Designing a nanobody against an Opuntia leucine-rich repeat protein

This site asks a binder to satisfy charged and greasy groups side by side. Its helices and loops mix carboxylates and a lysine with leucines and aromatic rings, so covering nonpolar surface risks burying a charge without a partner. The target is a leucine-rich repeat-containing N-terminal plant-type domain-containing protein from Opuntia streptacantha, possibly just one domain of it. All structures and outcomes here are computed, not measured.

Target: MSLWWMLLVLASVKGDGIKVGEACLEEERQGLLTLKDAFNYPNGSSLPSWDAEEETDCCKWEKVTCEPVSRRVTQLHLHMTRDRHHFIRQSWTLNASLFLPFQDLQVLLLSSNNLRGLTVS

Starting nanobody: QVQLVESGGGSVQAGGSLRLSCAASGSISSINAMGWFRQAPGKEREGVAALHVLLGLPYYANSVKGRFTVSLDNAKNTVYLQMNSLKPEDTALYYCAAVNLVLSDKLRPGGYSYWGQGTQVTVSA

Here is the predicted structure of the unmutated complex.
């Protein structure tokens, strides 16, 4: 596992394998889709652009900002996102572990969603 | 690989109850959803109930809402389908299914990767 491993590691670390325009990371896409389910249960319609069949690059989804080289999610602007017409004045909690897939997250906005708080489970 | 084994099927009179069980084993830590599906003779397989494993959120077909309840026992890695107020049209072969991906439609059979062999439910008039 000599020079071949070193060459593969260097190519990956340089970001040559993470090109501008490539799709977002699969584990982060799944994390976003799980967040969408949590925001919409049982019958909300928020985040319609978060649809892997219509757009596989989750860095192009609304309210998502990615670092252009790594394609990792760095910002989630989820203020006023839960469907207020379906869930008027209903408070709820969100499992904080839902944000674990986003290892490079720098900005998270959750205001005006009528959250009581975050839970850990 | 994930193995799913259903049990609890049988024959019951209309208005009766049955509880189906689906024991999961193998590489189960990555399962995102588990669901119950059914197929009557000459009909397409259809979604009955599903559970988002991480969120604990149930989803139901309109035809079973209020009568069926899906639940999970994490300690036993077992998903249950409690079926109350059974009708003759509920007669079918019932399957348990699982998938590692988040599905937009939790009740679509084509989204699921792992399947059990099925357990028969027969509801007589």
């Amino acid at each position: 596992m000599s020079l071949w491993w070193m060459l593969l590691v260097l190519a990956s670390v340089k970001g040559d394998g993470i090109k501008v325009g490539e799709a977002c990371l699969e584990e982060e896409r799944q994390g976003l889709l799980t967040l969408k389910d949590a925001f919409n249960y049982p019958n909300g319609s928020s985040l319609p652009s978060w649809d892997a069949e219509e757009e596989t690059d989750c860095c192009k989804w609304e309210k998502v900002t990615c670092e252009p080289v790594s394609r990792r999610v760095t910002q989630l602007h989820l203020h006023m996102t839960r469907d207020r017409h379906h869930f008027i004045r209903q408070s709820w909690t969100l499992n904080a572990s839902l944000f674990l897939p986003f290892q490079d997250l720098q900005v998270l906005l959750l205001s005006s969603n009528n959250l009581r708080g975050l839970t850990v489970s | 690989q994930v193995q799913l084994v259903e049990s609890g099927g049988g024959s019951v009179q209309a208005g009766g109850s049955l509880r189906l069980s689906c024991a999961a084993s193998g590489s189960i830590s990555s399962i995102n959803a588990m669901g119950w599906f059914r197929q009557a003779p000459g009909k397409e397989r259809e979604g009955v109930a599903a559970l988002h494993v991480l969120l604990g959120l149930p989803y139901y077909a309109n035809s079973v809402k209020g009568r069926f309840t899906v639940s999970l026992d994490n300690a036993k890695n077992t998903v249950y389908l409690q079926m109350n107020s059974l009708k003759p049209e509920d007669t079918a072969l019932y399957y348990c299914a699982a998938v590692n991906l988040v599905l937009s439609d939790k009740l679509r059979p084509g989204g699921y990767s792992y399947w059990g062999q099925g357990t028969q439910v027969t509801v007589s008039a």

Numbering is sequential along each chain, with no antibody scheme. Substitutions are always in the binder, and the baseline is the best design so far.

1. The first variant combines L57Y in CDR2, where leucine rests against target Y41, with V99S in CDR3, where valine has no stable contact. Predicted binding is enhanced, and both carry forward. Y57 reaches target A38 as well as Y41, and binder H52 picks up target T34. The broader ring plausibly covers more surface, though its effect cannot be separated from that of S99, which stays off the target.

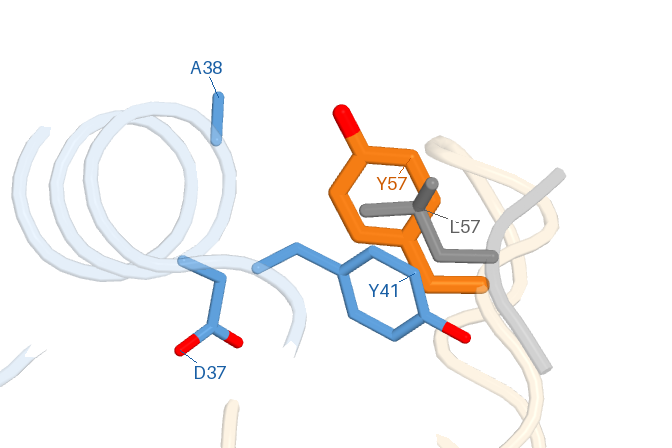
L57Y beside target D37, A38 and Y41, with the old side chain gray, the new one orange and target residues blue. In every panel, a dashed line is a polar contact in that particular model; the description keeps to bonds found in a majority of the models.

2. Y59V replaces another CDR2 residue lying against target Y41. Judged against the baseline, it confers greatly diminished predicted binding. No reliable pose emerges. Valine is probably too short to stand in for the ring.

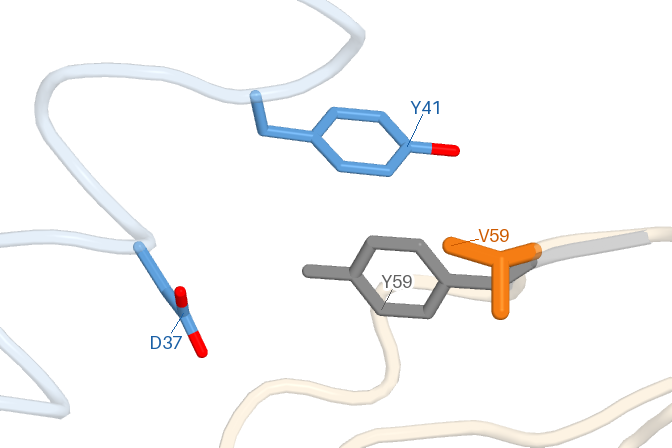
Y59V overlaid on the earlier design's pose, with target D37 and Y41.

3. P58V and V102A alter two residues with backbone hydrogen bonds: CDR2's P58 to target Y41, and CDR3's V102 to target Q30. V102 also touches target L33. The binder likely ranks far below the baseline, and its placement is uncertain. Losing proline's rigidity or valine's nonpolar bulk could each be responsible.

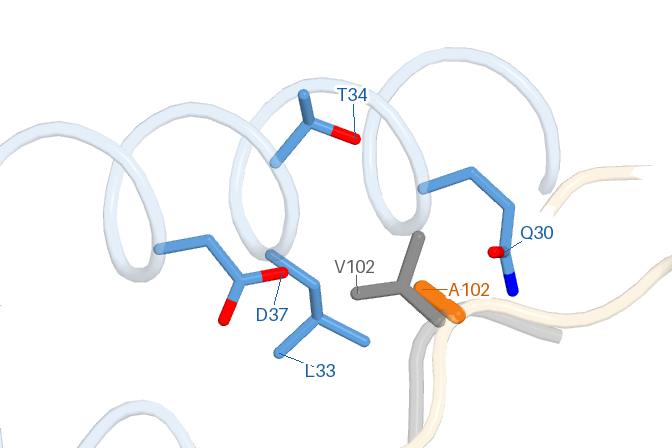
V102A with target Q30, L33, T34 and D37.

4. Next come N32L, L55I, Y57Q and Y59L. In CDR1, N32 grazes target Q30. In CDR2, L55 nestles among target T34, D37, A38 and L98, Y57 covers A38 and Y41, and Y59 meets Y41. The prediction is much worse than the baseline, with no dependable pose. Removing both rings from target Y41 is a plausible cause, but no substitution is isolated.

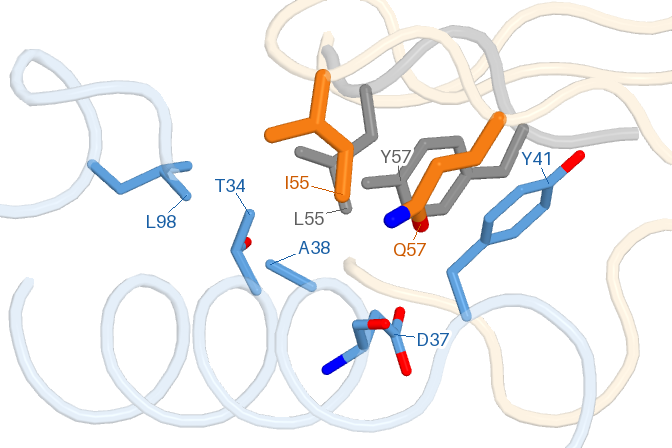
L55I and Y57Q with target T34, D37, A38, Y41 and L98.

5. P58F, L101R, V102F and S104K arrive together. P58 and V102 hold the backbone bonds to target Y41 and Q30, while in CDR3 L101 brushes target E26 and Q30, and S104 brushes E53. A large loss in affinity is expected, and the complex cannot be modelled with confidence. The new positive charges might suit those glutamates, but four larger side chains may crowd the interface.

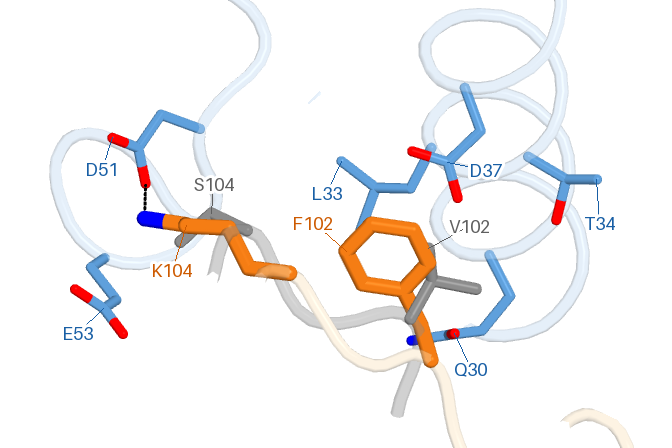
V102F and S104K with target Q30, L33, T34, D37, D51 and E53.

6. H52Q changes a CDR2 histidine that hydrogen-bonds to target T34 and lies against T34 and D37. Predicted binding strength is higher than for the baseline, so Q52 stays. It keeps only the D37 contact, so the contacts alone do not explain the gain. A flexible amide may fit beside the carboxylate more comfortably than a ring does.

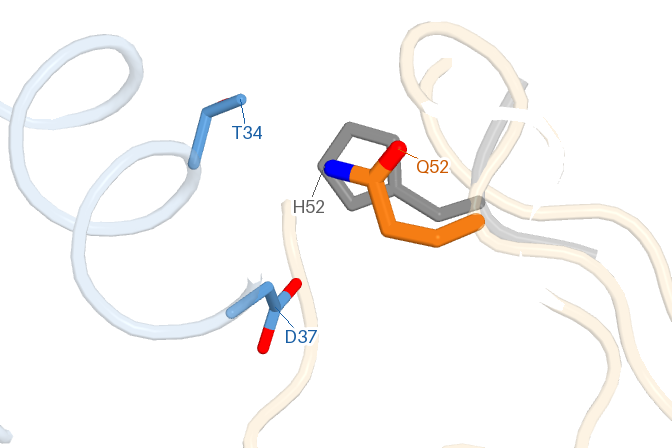
H52Q with target T34 and D37.

7. Here K106H is examined, at the CDR3 lysine that forms a salt bridge with target D37. Predicted binding is sharply diminished, and no trustworthy pose remains. Histidine is shorter and mostly uncharged at neutral pH, so it probably cannot maintain the ion pair.

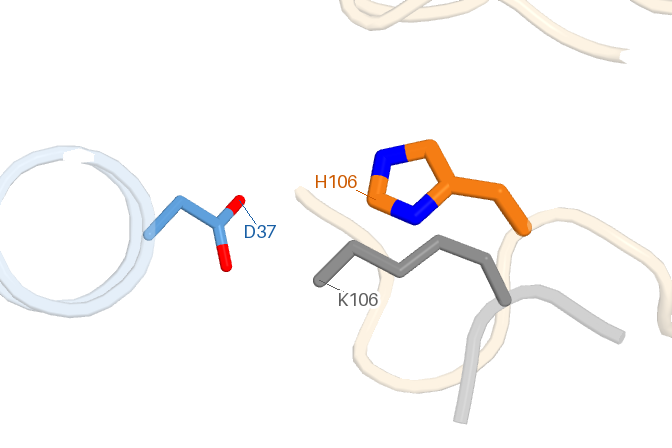
K106H with target D37.

8. L55F and Y59F replace the leucine among target T34, D37, A38 and L98 and the tyrosine against Y41. Relative to the baseline, they confer far weaker predicted binding. F55 now touches target T34, N95 and L98, and F59 moves to D37. Binder Y57 gains D37, and L101 and V102 settle against Q30, but Q52 loses D37 and P58 loses its bond to Y41. Extra bulk at 55 may displace the loop, although the missing hydroxyl at 59 could also matter.

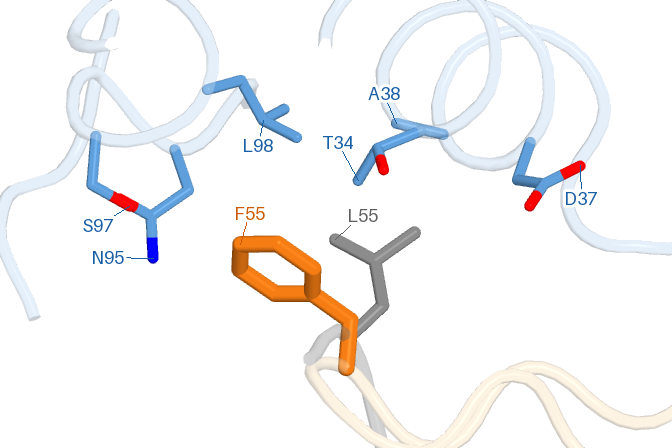
L55F with target T34, D37, A38, N95, S97 and L98.

9. N32T, L55V, Y57N and Y59M revisit the light contact with target Q30 and the CDR2 cluster over T34, D37, A38, Y41 and L98. This binder likely ranks far below the baseline and has no convincing pose. As in variant 4, both rings go and position 55 becomes beta-branched, so either could be the cause.

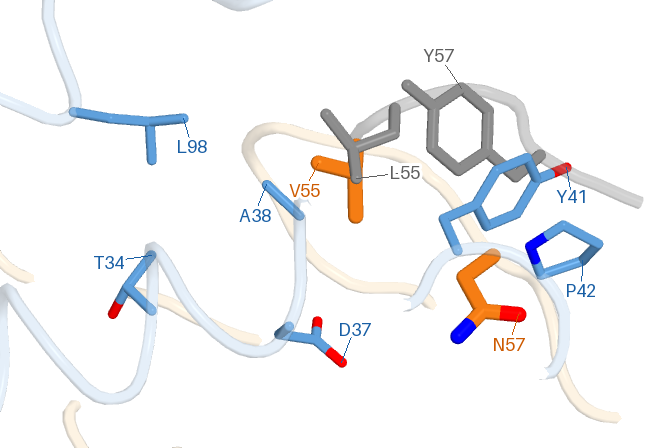
L55V and Y57N with target T34, D37, A38, Y41, P42 and L98.

10. This variant has L54N, Y57Q, L101G and L103F. Y57 covers target A38 and Y41, CDR2's L54 skims T34 and L98, L101 skims E26 and Q30, and CDR3's L103 has no lasting contact. It is predicted to be much worse than the baseline, with its position unresolved. Lost nonpolar coverage, or a floppier CDR3 with glycine, might explain this.

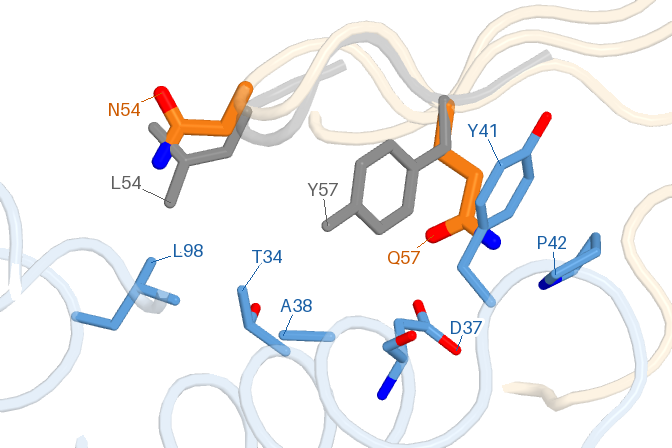
Y57Q and L54N overlaid on the earlier design's pose, with target T34, D37, A38, Y41, P42 and L98.

11. N32K alone changes the CDR1 residue grazing target Q30. Affinity is expected to stay near parity, and the baseline is retained. K32 makes no stable contact, while binder Y57 gains target D37 and V102 leans on Q30. Position 32 appears peripheral.

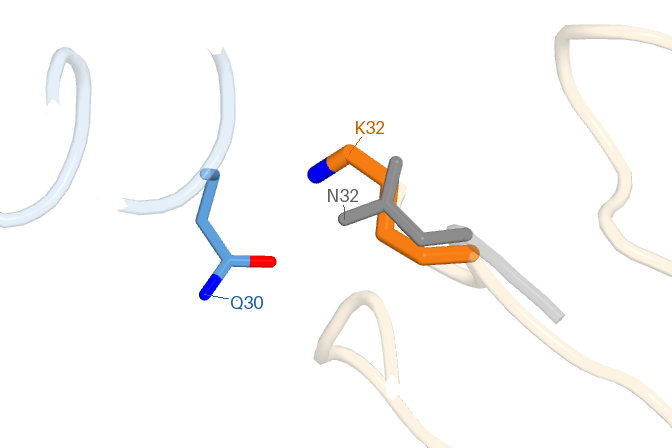
N32K with target Q30.

12. I28V trims a CDR1 residue with no persistent target contact. Predicted binding strength seems level with the baseline, which stands. V28 is also off the interface, where one methyl group should matter little.

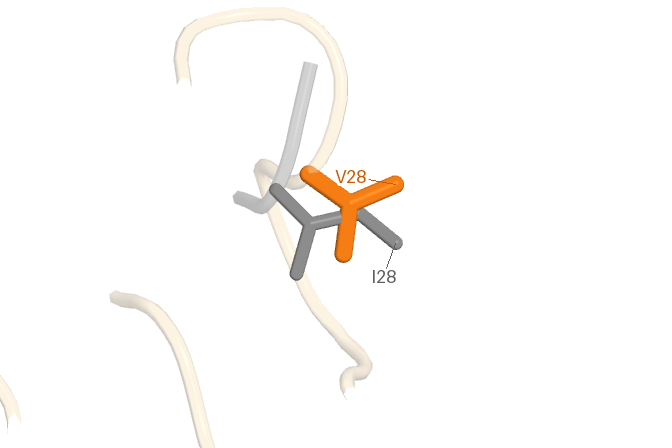
I28V, with no target residue close enough to draw.

13. Here P58I and R108Y are examined: P58 has the backbone bond to target Y41, and CDR3's R108 has a salt bridge with E53. Predicted binding is diminished. I58 preserves the bond, but Y108 makes no steady contact. Binder Y57 gains target D37 while Q52 loses it. The missing ion pair is a reasonable suspect, though losing proline may contribute.

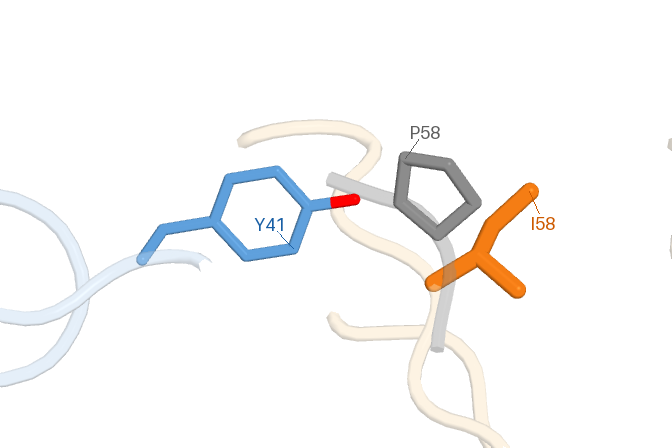
P58I with target Y41.

14. N32K returns with S104N, L107F and P109V in CDR3. N32 grazes target Q30, and the other three have no stable contact in this baseline. The set confers improved predicted binding, and all four carry forward. N104 hydrogen-bonds to target K36 and D51, binder L101 settles against Q30, and K32, F107 and V109 stay off the target. An amide can accept a hydrogen bond from lysine and donate one to aspartate, making N104 an attractive explanation, but it is never tested alone.

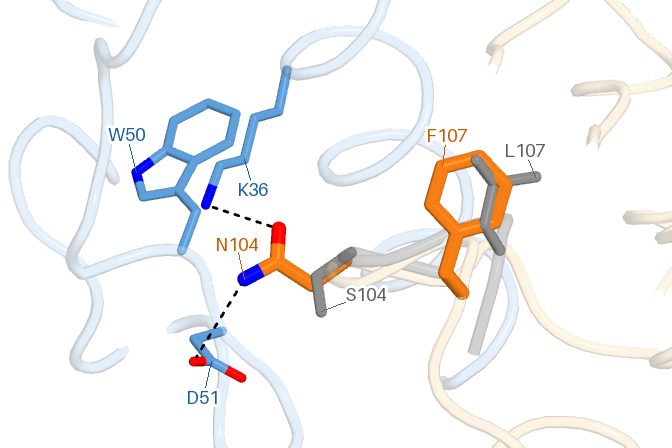
S104N and L107F with target K36, W50 and D51.

15. Y57R replaces the ring over target A38 and Y41. The binder likely ranks far below the baseline, so Y57 stays. R57 still touches Y41 and hydrogen-bonds to the backbone of A38, but the bonds from binder Q52 to target D37 and from P58 to Y41 disappear. Arginine seems to gain its contact at the cost of the loop's fit.

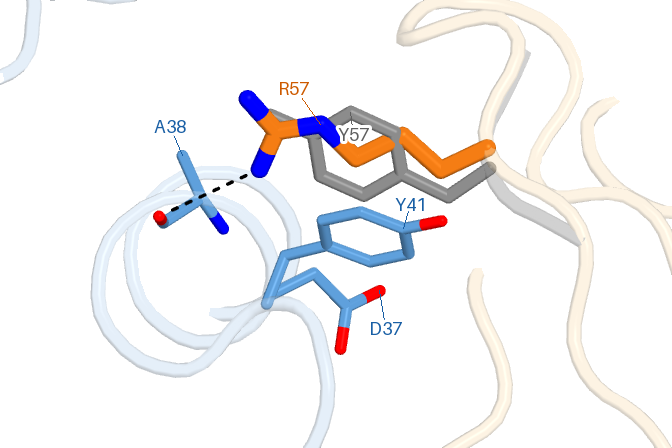
Y57R with target D37, A38 and Y41.

The best design is variant 14, carrying N32K, H52Q, L57Y, V99S, S104N, L107F and P109V. It is predicted to bind far better than the start, with a confidently modelled interface.

Final nanobody: QVQLVESGGGSVQAGGSLRLSCAASGSISSIKAMGWFRQAPGKEREGVAALQVLLGYPYYANSVKGRFTVSLDNAKNTVYLQMNSLKPEDTALYYCAASNLVLNDKFRVGGYSYWGQGTQVTVSA

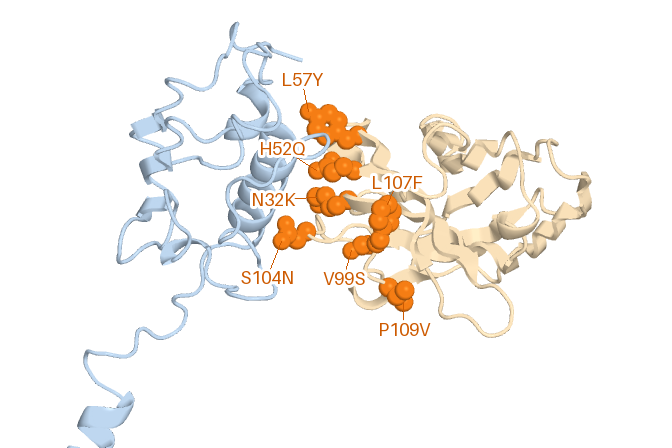
The final complex, with the target pale blue, the binder pale orange and side chains that differ from the start as orange spheres.

The predictions favor a CDR2 that covers the target's Y41 and adjoining helix. That means tyrosines at binder positions 57 and 59, proline at 58 with its backbone bonded to Y41, and leucine at 55 against target T34, D37, A38 and L98. Glutamine suits position 52, where it hydrogen-bonds to target D37 in the final model.

In CDR3, they favor long cations at 106 and 108 for target D37 and E53, and an amide at 104 between target K36 and D51. Aliphatic L101 and V102 cover target Q30 and L33, with V102's backbone bonded to Q30. Binder positions 28 and 32 tolerate the substitutions tried alone.

The clearest things to avoid are valine at 59, arginine at 57 and histidine at 106, each a large predicted loss by itself. Replacing L55, P58, V102 or R108 also looks risky, though that evidence comes only from combined substitutions.